# Reviewing a helical minibinder for a DsrE family protein

This site on a DsrE family protein from Gelidibacter posed a problem of mixed chemistry. Its exposed hydrophobic side chains lay among lysines, amides and acids, largely on loops. A binder had to cover the greasy patches without burying polar groups that it could not satisfy.

Target sequence: MKITLKFIVIIAVFNFQTPLKAQDWKTPIIQGYGKIIHYDQAENTPDPSKEYKIIFHIKDGKERENVNEGLWKIARLINLMGNYQVPHKNLKIVAVISGTATPVVLTNKEHQEREQRNNPNLDLLSKLKQHKVKILVCGQALGKHKIDAIKDLNPFVEITTSSLIALPSYQMEGYVPMF

Starting binder, 76 residues: SRYPKSELLDDMDAVMRDMGNAPAGIAAVLAAVADGTDDDLRRAVRRMRRDAGQEHENVTEALLRYLRRHMRALRA

The predicted pose of the binder on its target:
């Protein structure tokens, strides 16, 4: 009876906890964030000859892989565009931060005082800045959360007057909104 | 109260420690802020910009803009 071999094969497959059909996840541009899979044939593969101007309104503090999910998705977008060879000059990204996402904009000192841990987003923010993402915080959200515009903001964010002005202003310049 | 220089330097050090891509020249810039002359600072900034290259330009300018904004607040 070959039951021991069948159990070994089943245990081996099961004990891999395998990503059976292991996915080739990668982060080719924003390393460590926004992992992607490549597909040779799929609908809506990016066109390297087109310009992509995209604005994200990040209002939610939900986290993915220990960073803000909205920022994580921007990293994924950059990784996708680079993987499909869209030249960096053809990708323009703006992020407007407000709502419960607002703690993303804090220094470690202020984040520790409010959230009792360092700001987990600082490395990602620096990488997004390196890749020319414009990272804005709604000034009204700063007021609401009593965030000091001078000493409490980390270096990677700039203040915009209000998301209510920034979002339509960029859309009038041809930016497509991503929610 | 005014934003003291020592607090600015501590904040920058904390940010740099958490960055996976902190520009190499930023430490020399911060040293010039702490103990250097205006000429020392200008030279450190010039070296940092030169060494950053095109790939790190945006993050370098973000850090320098942050530093300038806070240094102006020190004098307000």
């Amino acid at each position: 009876m070959k039951i021991t071999l069948k159990f070994i094969v089943i245990i081996a497959v099961f004990n891999f906890q395998t990503p059976l059909k292991a996915q080739d996840w990668k982060t080719p541009i924003i390393q460590g964030y926004g992992k992607i899979i490549h597909y040779d044939q799929a609908e809506n593969t990016p066109d390297p000859s087109k310009e992509y101007k995209i604005i994200f309104h990040i209002k939610d503090g939900k986290e993915r892989e220990n960073v803000n999910e909205g920022l994580w998705k921007i990293a994924r977008l950059i990784n996708l565009m680079g993987n499909y060879q869209v030249p960096h000059k053809n990708l323009k990204i703006v992020a407007v931060i407000s709502g419960t996402a607002t703690p993303v904009v804090l220094t470690n000192k202020e984040h520790q005082e409010r959230e009792q841990r360092n700001n987990p987003n600082l490395d990602l923010l620096s990488k997004l800045k390196q890749h020319k993402v414009k990272i804005l915080v709604c000034g009204q959200a700063l007021g609401k959360h009593k965030i000091d515009a001078i000493k409490d903001l980390n270096p990677f964010v700039e203040i915009t007057t209000s998301s209510l002005i920034a979002l339509p202003s960029y859309q009038m310049e041809g930016y497509v909104p991503m929610f | 109260s005014r934003y003291p220089k020592s607090e600015l330097l501590d904040d920058m050090d904390a940010v740099m420690r958490d960055m996976g891509n902190a520009p190499a020249g930023i430490a020399a810039v911060l040293a010039a802020v702490a103990d250097g002359t205006d000429d020392d600072l200008r030279r450190a900034v010039r070296r940092m910009r030169r060494d950053a290259g095109q790939e790190h330009e945006n993050v370098t300018e973000a850090l320098l803009r942050y530093l300038r904004r806070h240094m102006r607040a020190l004098r307000a």

The structures and outcomes below were computed, and none has been confirmed by experiment.

In the starting model, binder helix 1 ran past target N108 to P155 and F156. Helix 4 stretched from target K129, Q130 and K132 to I150. Each round applied its mutations to the incumbent, the best design so far.

## The I150 loop and helix 1

Round 1 introduced E55I/R69H, which was predicted to weaken binding greatly. Binder E55 had only grazed target Q130 from a loop, while R69 in helix 4 had rested on target I150. Histidine lacks arginine's long, flexible stem and may have fitted poorly there, but the variant had no reliable pose in which to check this. The starting design stayed.

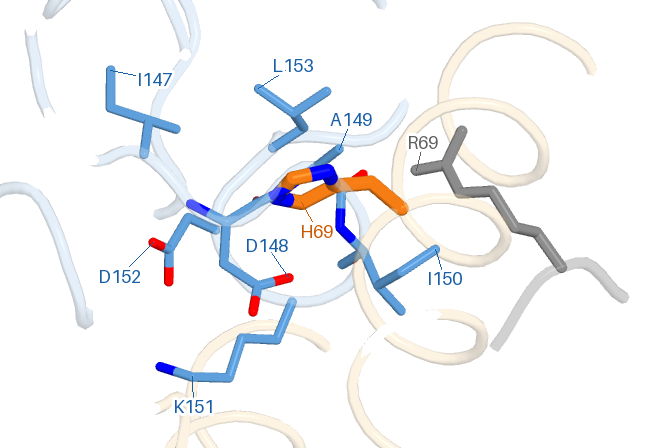
R69H on the earlier pose near target A149, I150 and K151, with the old side chain gray, the new one orange and target residues blue. Here and below, any dashes link polar atoms that lie close in one sampled model; the text counts only contacts that most of the models share.

In round 2, D11V/R42E was expected to hurt badly and was dropped. Binder D11 in helix 1 had lain at the fringe of target K109 and K151, and R42 in helix 3 had made no lasting contact. Both mutations changed charge, but these sparse contacts did not explain why the complex could no longer be modelled with confidence.

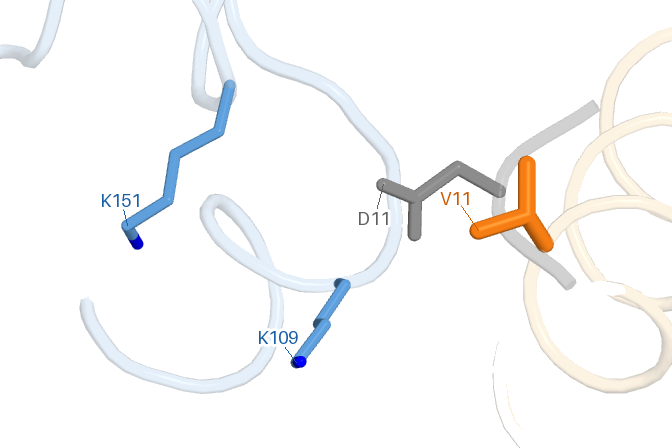
D11V on the earlier pose beside target K109 and K151.

With K5A/A14E in round 3, the modelled interaction got much weaker, so neither mutation was kept. Both sat in binder helix 1, where K5 had no stable target contact and A14 just brushed target N108. No convincing pose emerged. Glutamate may have brought too much bulk or charge into the space that alanine had occupied.

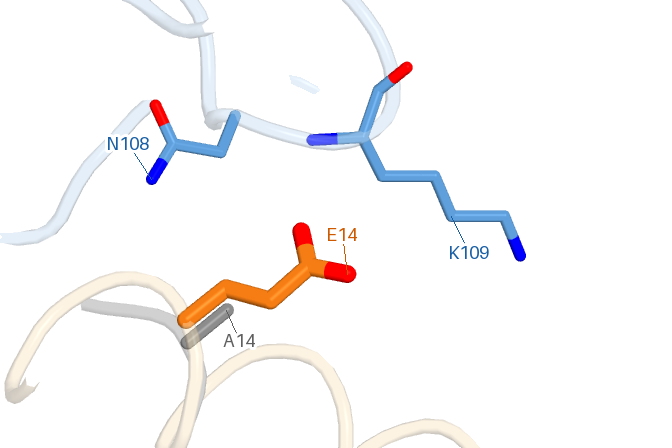
A14E near target N108 and K109.

Round 4 paired D11V/H70L and was predicted to strengthen binding greatly, making it the new incumbent. In helix 4, binder H70 had lain against target I150 and hydrogen-bonded to its backbone. Leucine kept only the packing, a plausible match of one aliphatic side chain to another. V11 now leaned on target K151, and binder Y3 gained contact with target I150 and a hydrogen bond to D148.

In exchange, binder E7 lost its salt bridge to target K109, D18 its hydrogen bond to N108, and V15 its contact with F156. Neither mutation could take sole credit, although the result cast suspicion on R42E in round 2.

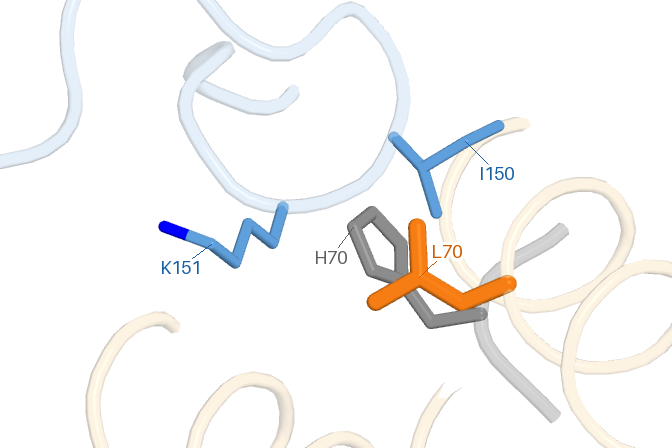
H70L beside target I150 and K151.

## The Q130 edge and the binder's scaffold

For round 5, A14E/H56N was expected to reduce affinity sharply and was set aside. Binder A14 had no persistent contact in the incumbent, and loop residue H56 only skimmed target Q130. The variant could not be placed reliably. A14E had now appeared in two unfavorable pairs, which made it the likelier cause.

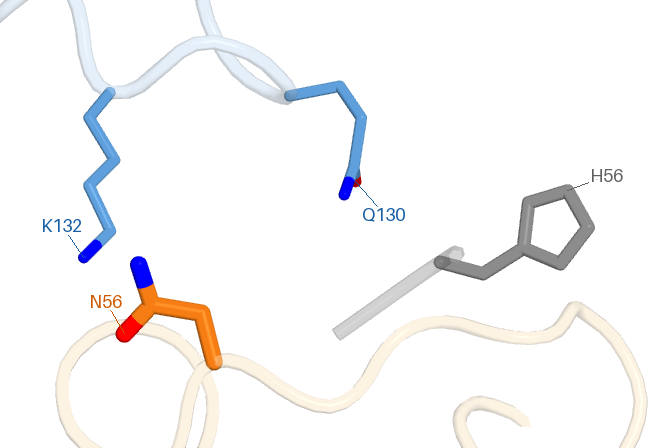
H56N on the earlier pose near target Q130 and K132.

Round 6 brought D40E/M71R, and predicted binding weakened drastically, leaving the incumbent in place. Neither binder D40 in helix 3 nor M71 in helix 4 had consistently touched the target, so contacts did not explain the loss of a credible pose. Replacing methionine with a charged residue may have disturbed the binder's own packing.

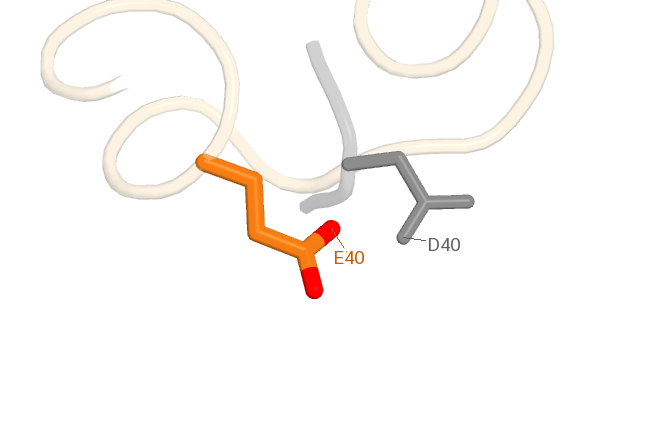
D40E on the earlier pose, with no target residue close enough to draw.

In round 7, the helix 4 mutations N58E/R65K were expected to hurt, and the incumbent stood. Binder N58 had donated a hydrogen bond to the backbone of target Q130. Glutamate could not, though it still lay against Q130 and K132. K65 retained the salt bridge to target E158 and was no longer close to the like charge of K129, but it lost arginine's packing on E158. That loss, or a negative charge near the Q130 carbonyl, could have been responsible.

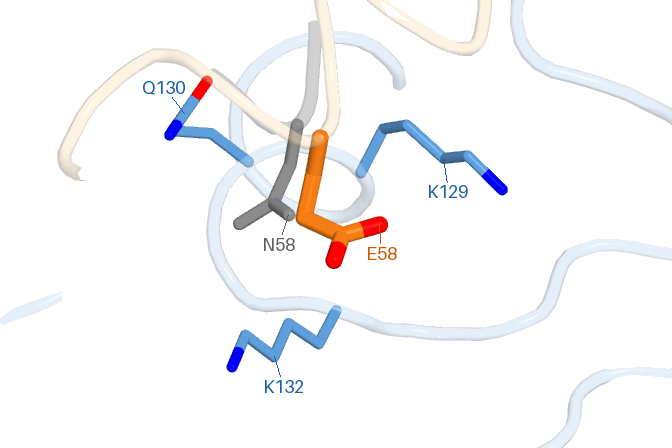
N58E among target K129, Q130 and K132.

The modelled interaction got far weaker with E55D/L70F in round 8, and the pair was discarded. Binder E55 had formed a backbone hydrogen bond with target Q130, and L70 had covered target I150. The shorter aspartate might have reshaped the loop, or the rigid phenyl ring might have been too bulky. Without a trustworthy pose, these explanations could not be separated.

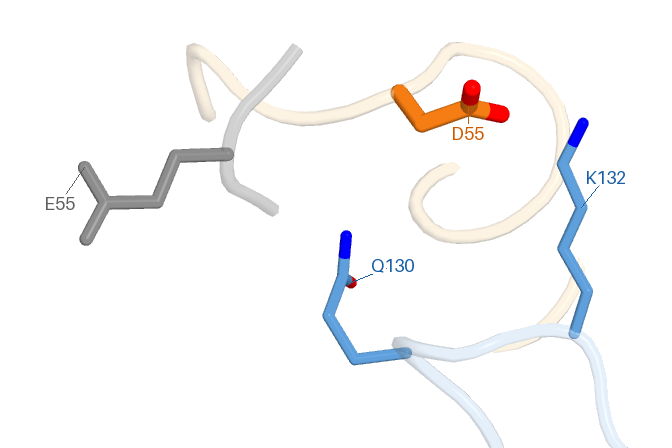
E55D on the earlier pose near target Q130 and K132.

Round 9 tested M19F/N58H, which was predicted to weaken binding severely and was not retained. Binder M19 in helix 1 had nestled against target F156, while N58 had engaged Q130 and K132. Each mutation put a ring in place of a more slender side chain. Crowding was possible, but no dependable complex was obtained.

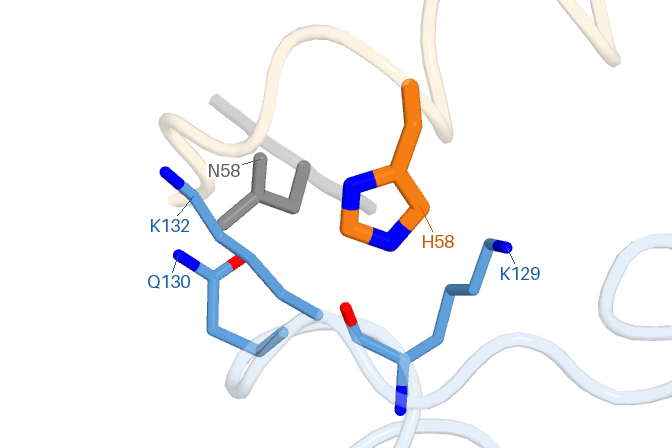
N58H on the earlier pose beside target K129, Q130 and K132.

In round 10, the loop mutations N21L/H56N were expected to enhance affinity greatly, and this design became the incumbent. Binder N21 no longer held a steady contact by this stage, and leucine made none either. Where H56 had merely grazed target Q130, N56 packed against it and hydrogen-bonded to its backbone, suggesting that a compact amide suited this edge.

Binder D18 regained its hydrogen bond to target N108, E7 settled on K151, and N58 reached K129. Binder V11 left target K151, L63 left P155, and E55 lost its bond to Q130. H56N offered the more visible explanation, but an indirect contribution from N21L remained possible. The result also pointed further toward A14E in round 5.

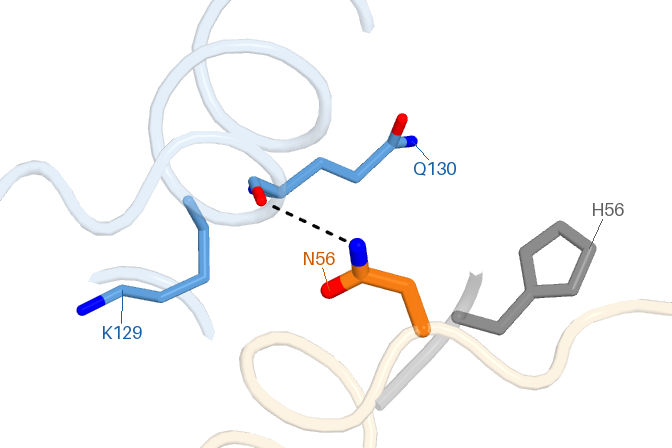
H56N next to target K129 and Q130.

Round 11 made the conservative swaps N56Q/R69K, which were expected to hurt considerably and were rejected. Binder N56 had bonded to the backbone of target Q130, and R69 to the backbone of A149 and I150. Glutamine reaches farther than asparagine, and lysine lacks arginine's broad array of hydrogen-bond donors. The absence of a reliable pose suggested that geometry mattered in at least one of these places.

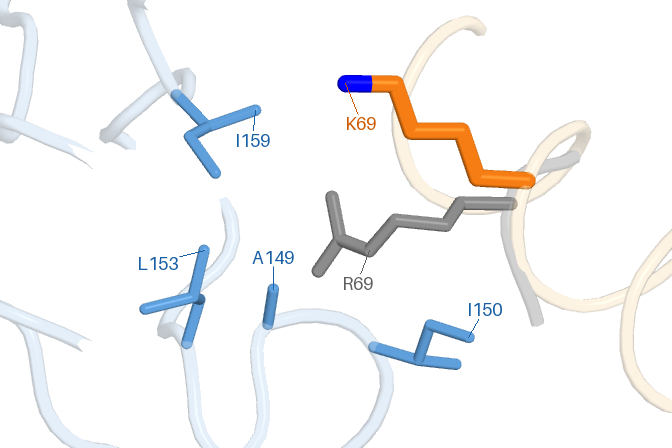
R69K on the earlier pose near target A149, I150 and L153.

## Around K129, P155 and F156

R2K/V59I, in round 12, left predicted binding essentially unchanged, so the incumbent remained. Lysine gave up the salt bridge from binder R2, in the N-terminal loop, to target D148. In helix 4, the larger I59 added target S126 and F156 to valine's contacts with K129 and Q130. Binder V11 returned to target K151, while N58 left K129 and both R69 and A73 lost interactions with I150. The gains and losses may have cancelled.

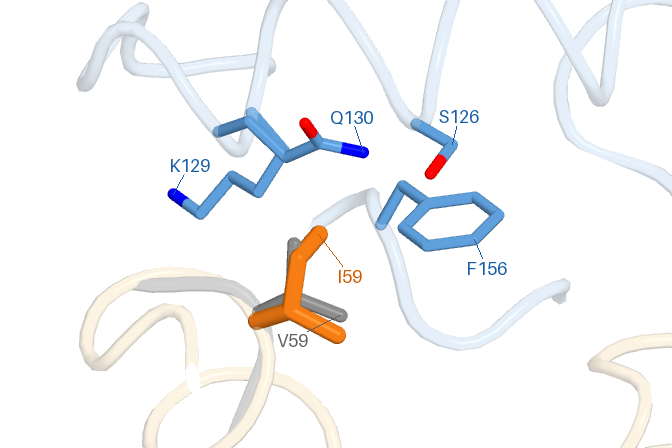
V59I among target S126, K129, Q130 and F156.

Round 13 combined A62I/Y66N in helix 4, with a large expected reduction in affinity, and was not carried forward. Binder A62 had sat against target K129, and Y66 against P155. Isoleucine may have crowded the lysine, while asparagine removed an aromatic face of the kind that packs well on proline. The complex was too uncertain to apportion blame.

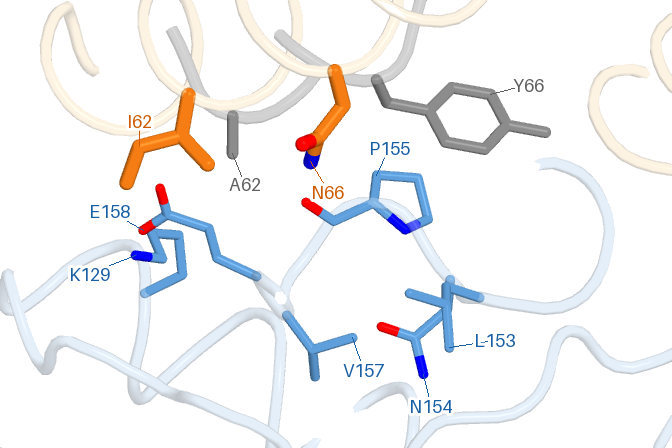
A62I/Y66N on the earlier pose near target K129, N154, P155 and E158.

With R2Y/N58H in round 14, the modelled interaction was about as strong as before, and the incumbent was kept. Binder Y2 abandoned target D148. H58 lay against target K129 and K132 but lost Q130, including the hydrogen bond. Binder L63 regained target P155, while E7 left K151 and R69 and A73 again lost interactions with I150. Neither the R2 salt bridge nor the N58 hydrogen bond therefore seemed essential, and M19F became the main suspect in round 9.

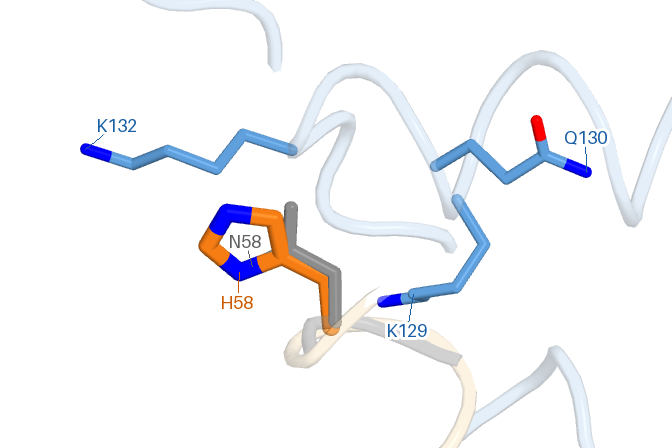
N58H beside target K129, Q130 and K132.

Round 15 tried M19W/Y66L, which was predicted to weaken binding greatly and did not replace the incumbent. Binder M19 had contacted target F156, and Y66 had covered neighboring P155. No credible pose was found. Tryptophan may have been too large, or leucine a poor substitute for the ring, and each reading fitted the earlier change at that position.

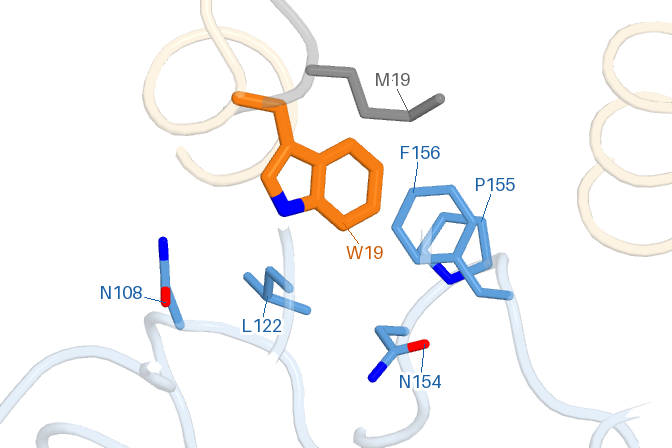
M19W on the earlier pose near target N108, L122, P155 and F156.

## What the site asks of a binder

The best design came from round 10 and carried D11V/N21L/H56N/H70L. It had a confidently modelled interface and was expected to bind much more strongly than the starting design.

Final binder: SRYPKSELLDVMDAVMRDMGLAPAGIAAVLAAVADGTDDDLRRAVRRMRRDAGQENENVTEALLRYLRRLMRALRA

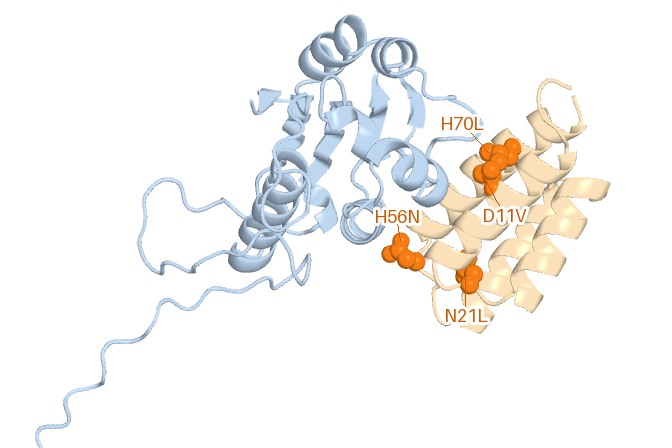
The final complex, with the target pale blue, the binder pale orange and side chains that differ from the start shown as orange spheres.

The predictions favored covering target I150 with binder Y3, A73 and an aliphatic L70, while R69 bonded to the backbone of that loop. At target P155 and F156, they favored the aromatic binder Y66 and the flexible M19. The Q130 edge suited a short amide at binder position 56, with valine or isoleucine at 59 and a small A62 against target K129. Binder D18 and R65 supplied polar partners for target N108 and E158. Position 2 was permissive, and position 58 accepted asparagine or histidine.

The predictions argued most consistently against glutamate at binder position 14, aromatic rings at 19, and replacing Y66 or R69. They also advised caution with phenylalanine at 70, glutamine at 56, isoleucine at 62, the N58E/R65K pair, and charge changes away from the interface. Because every mutation came with a partner, these preferences remained inferences.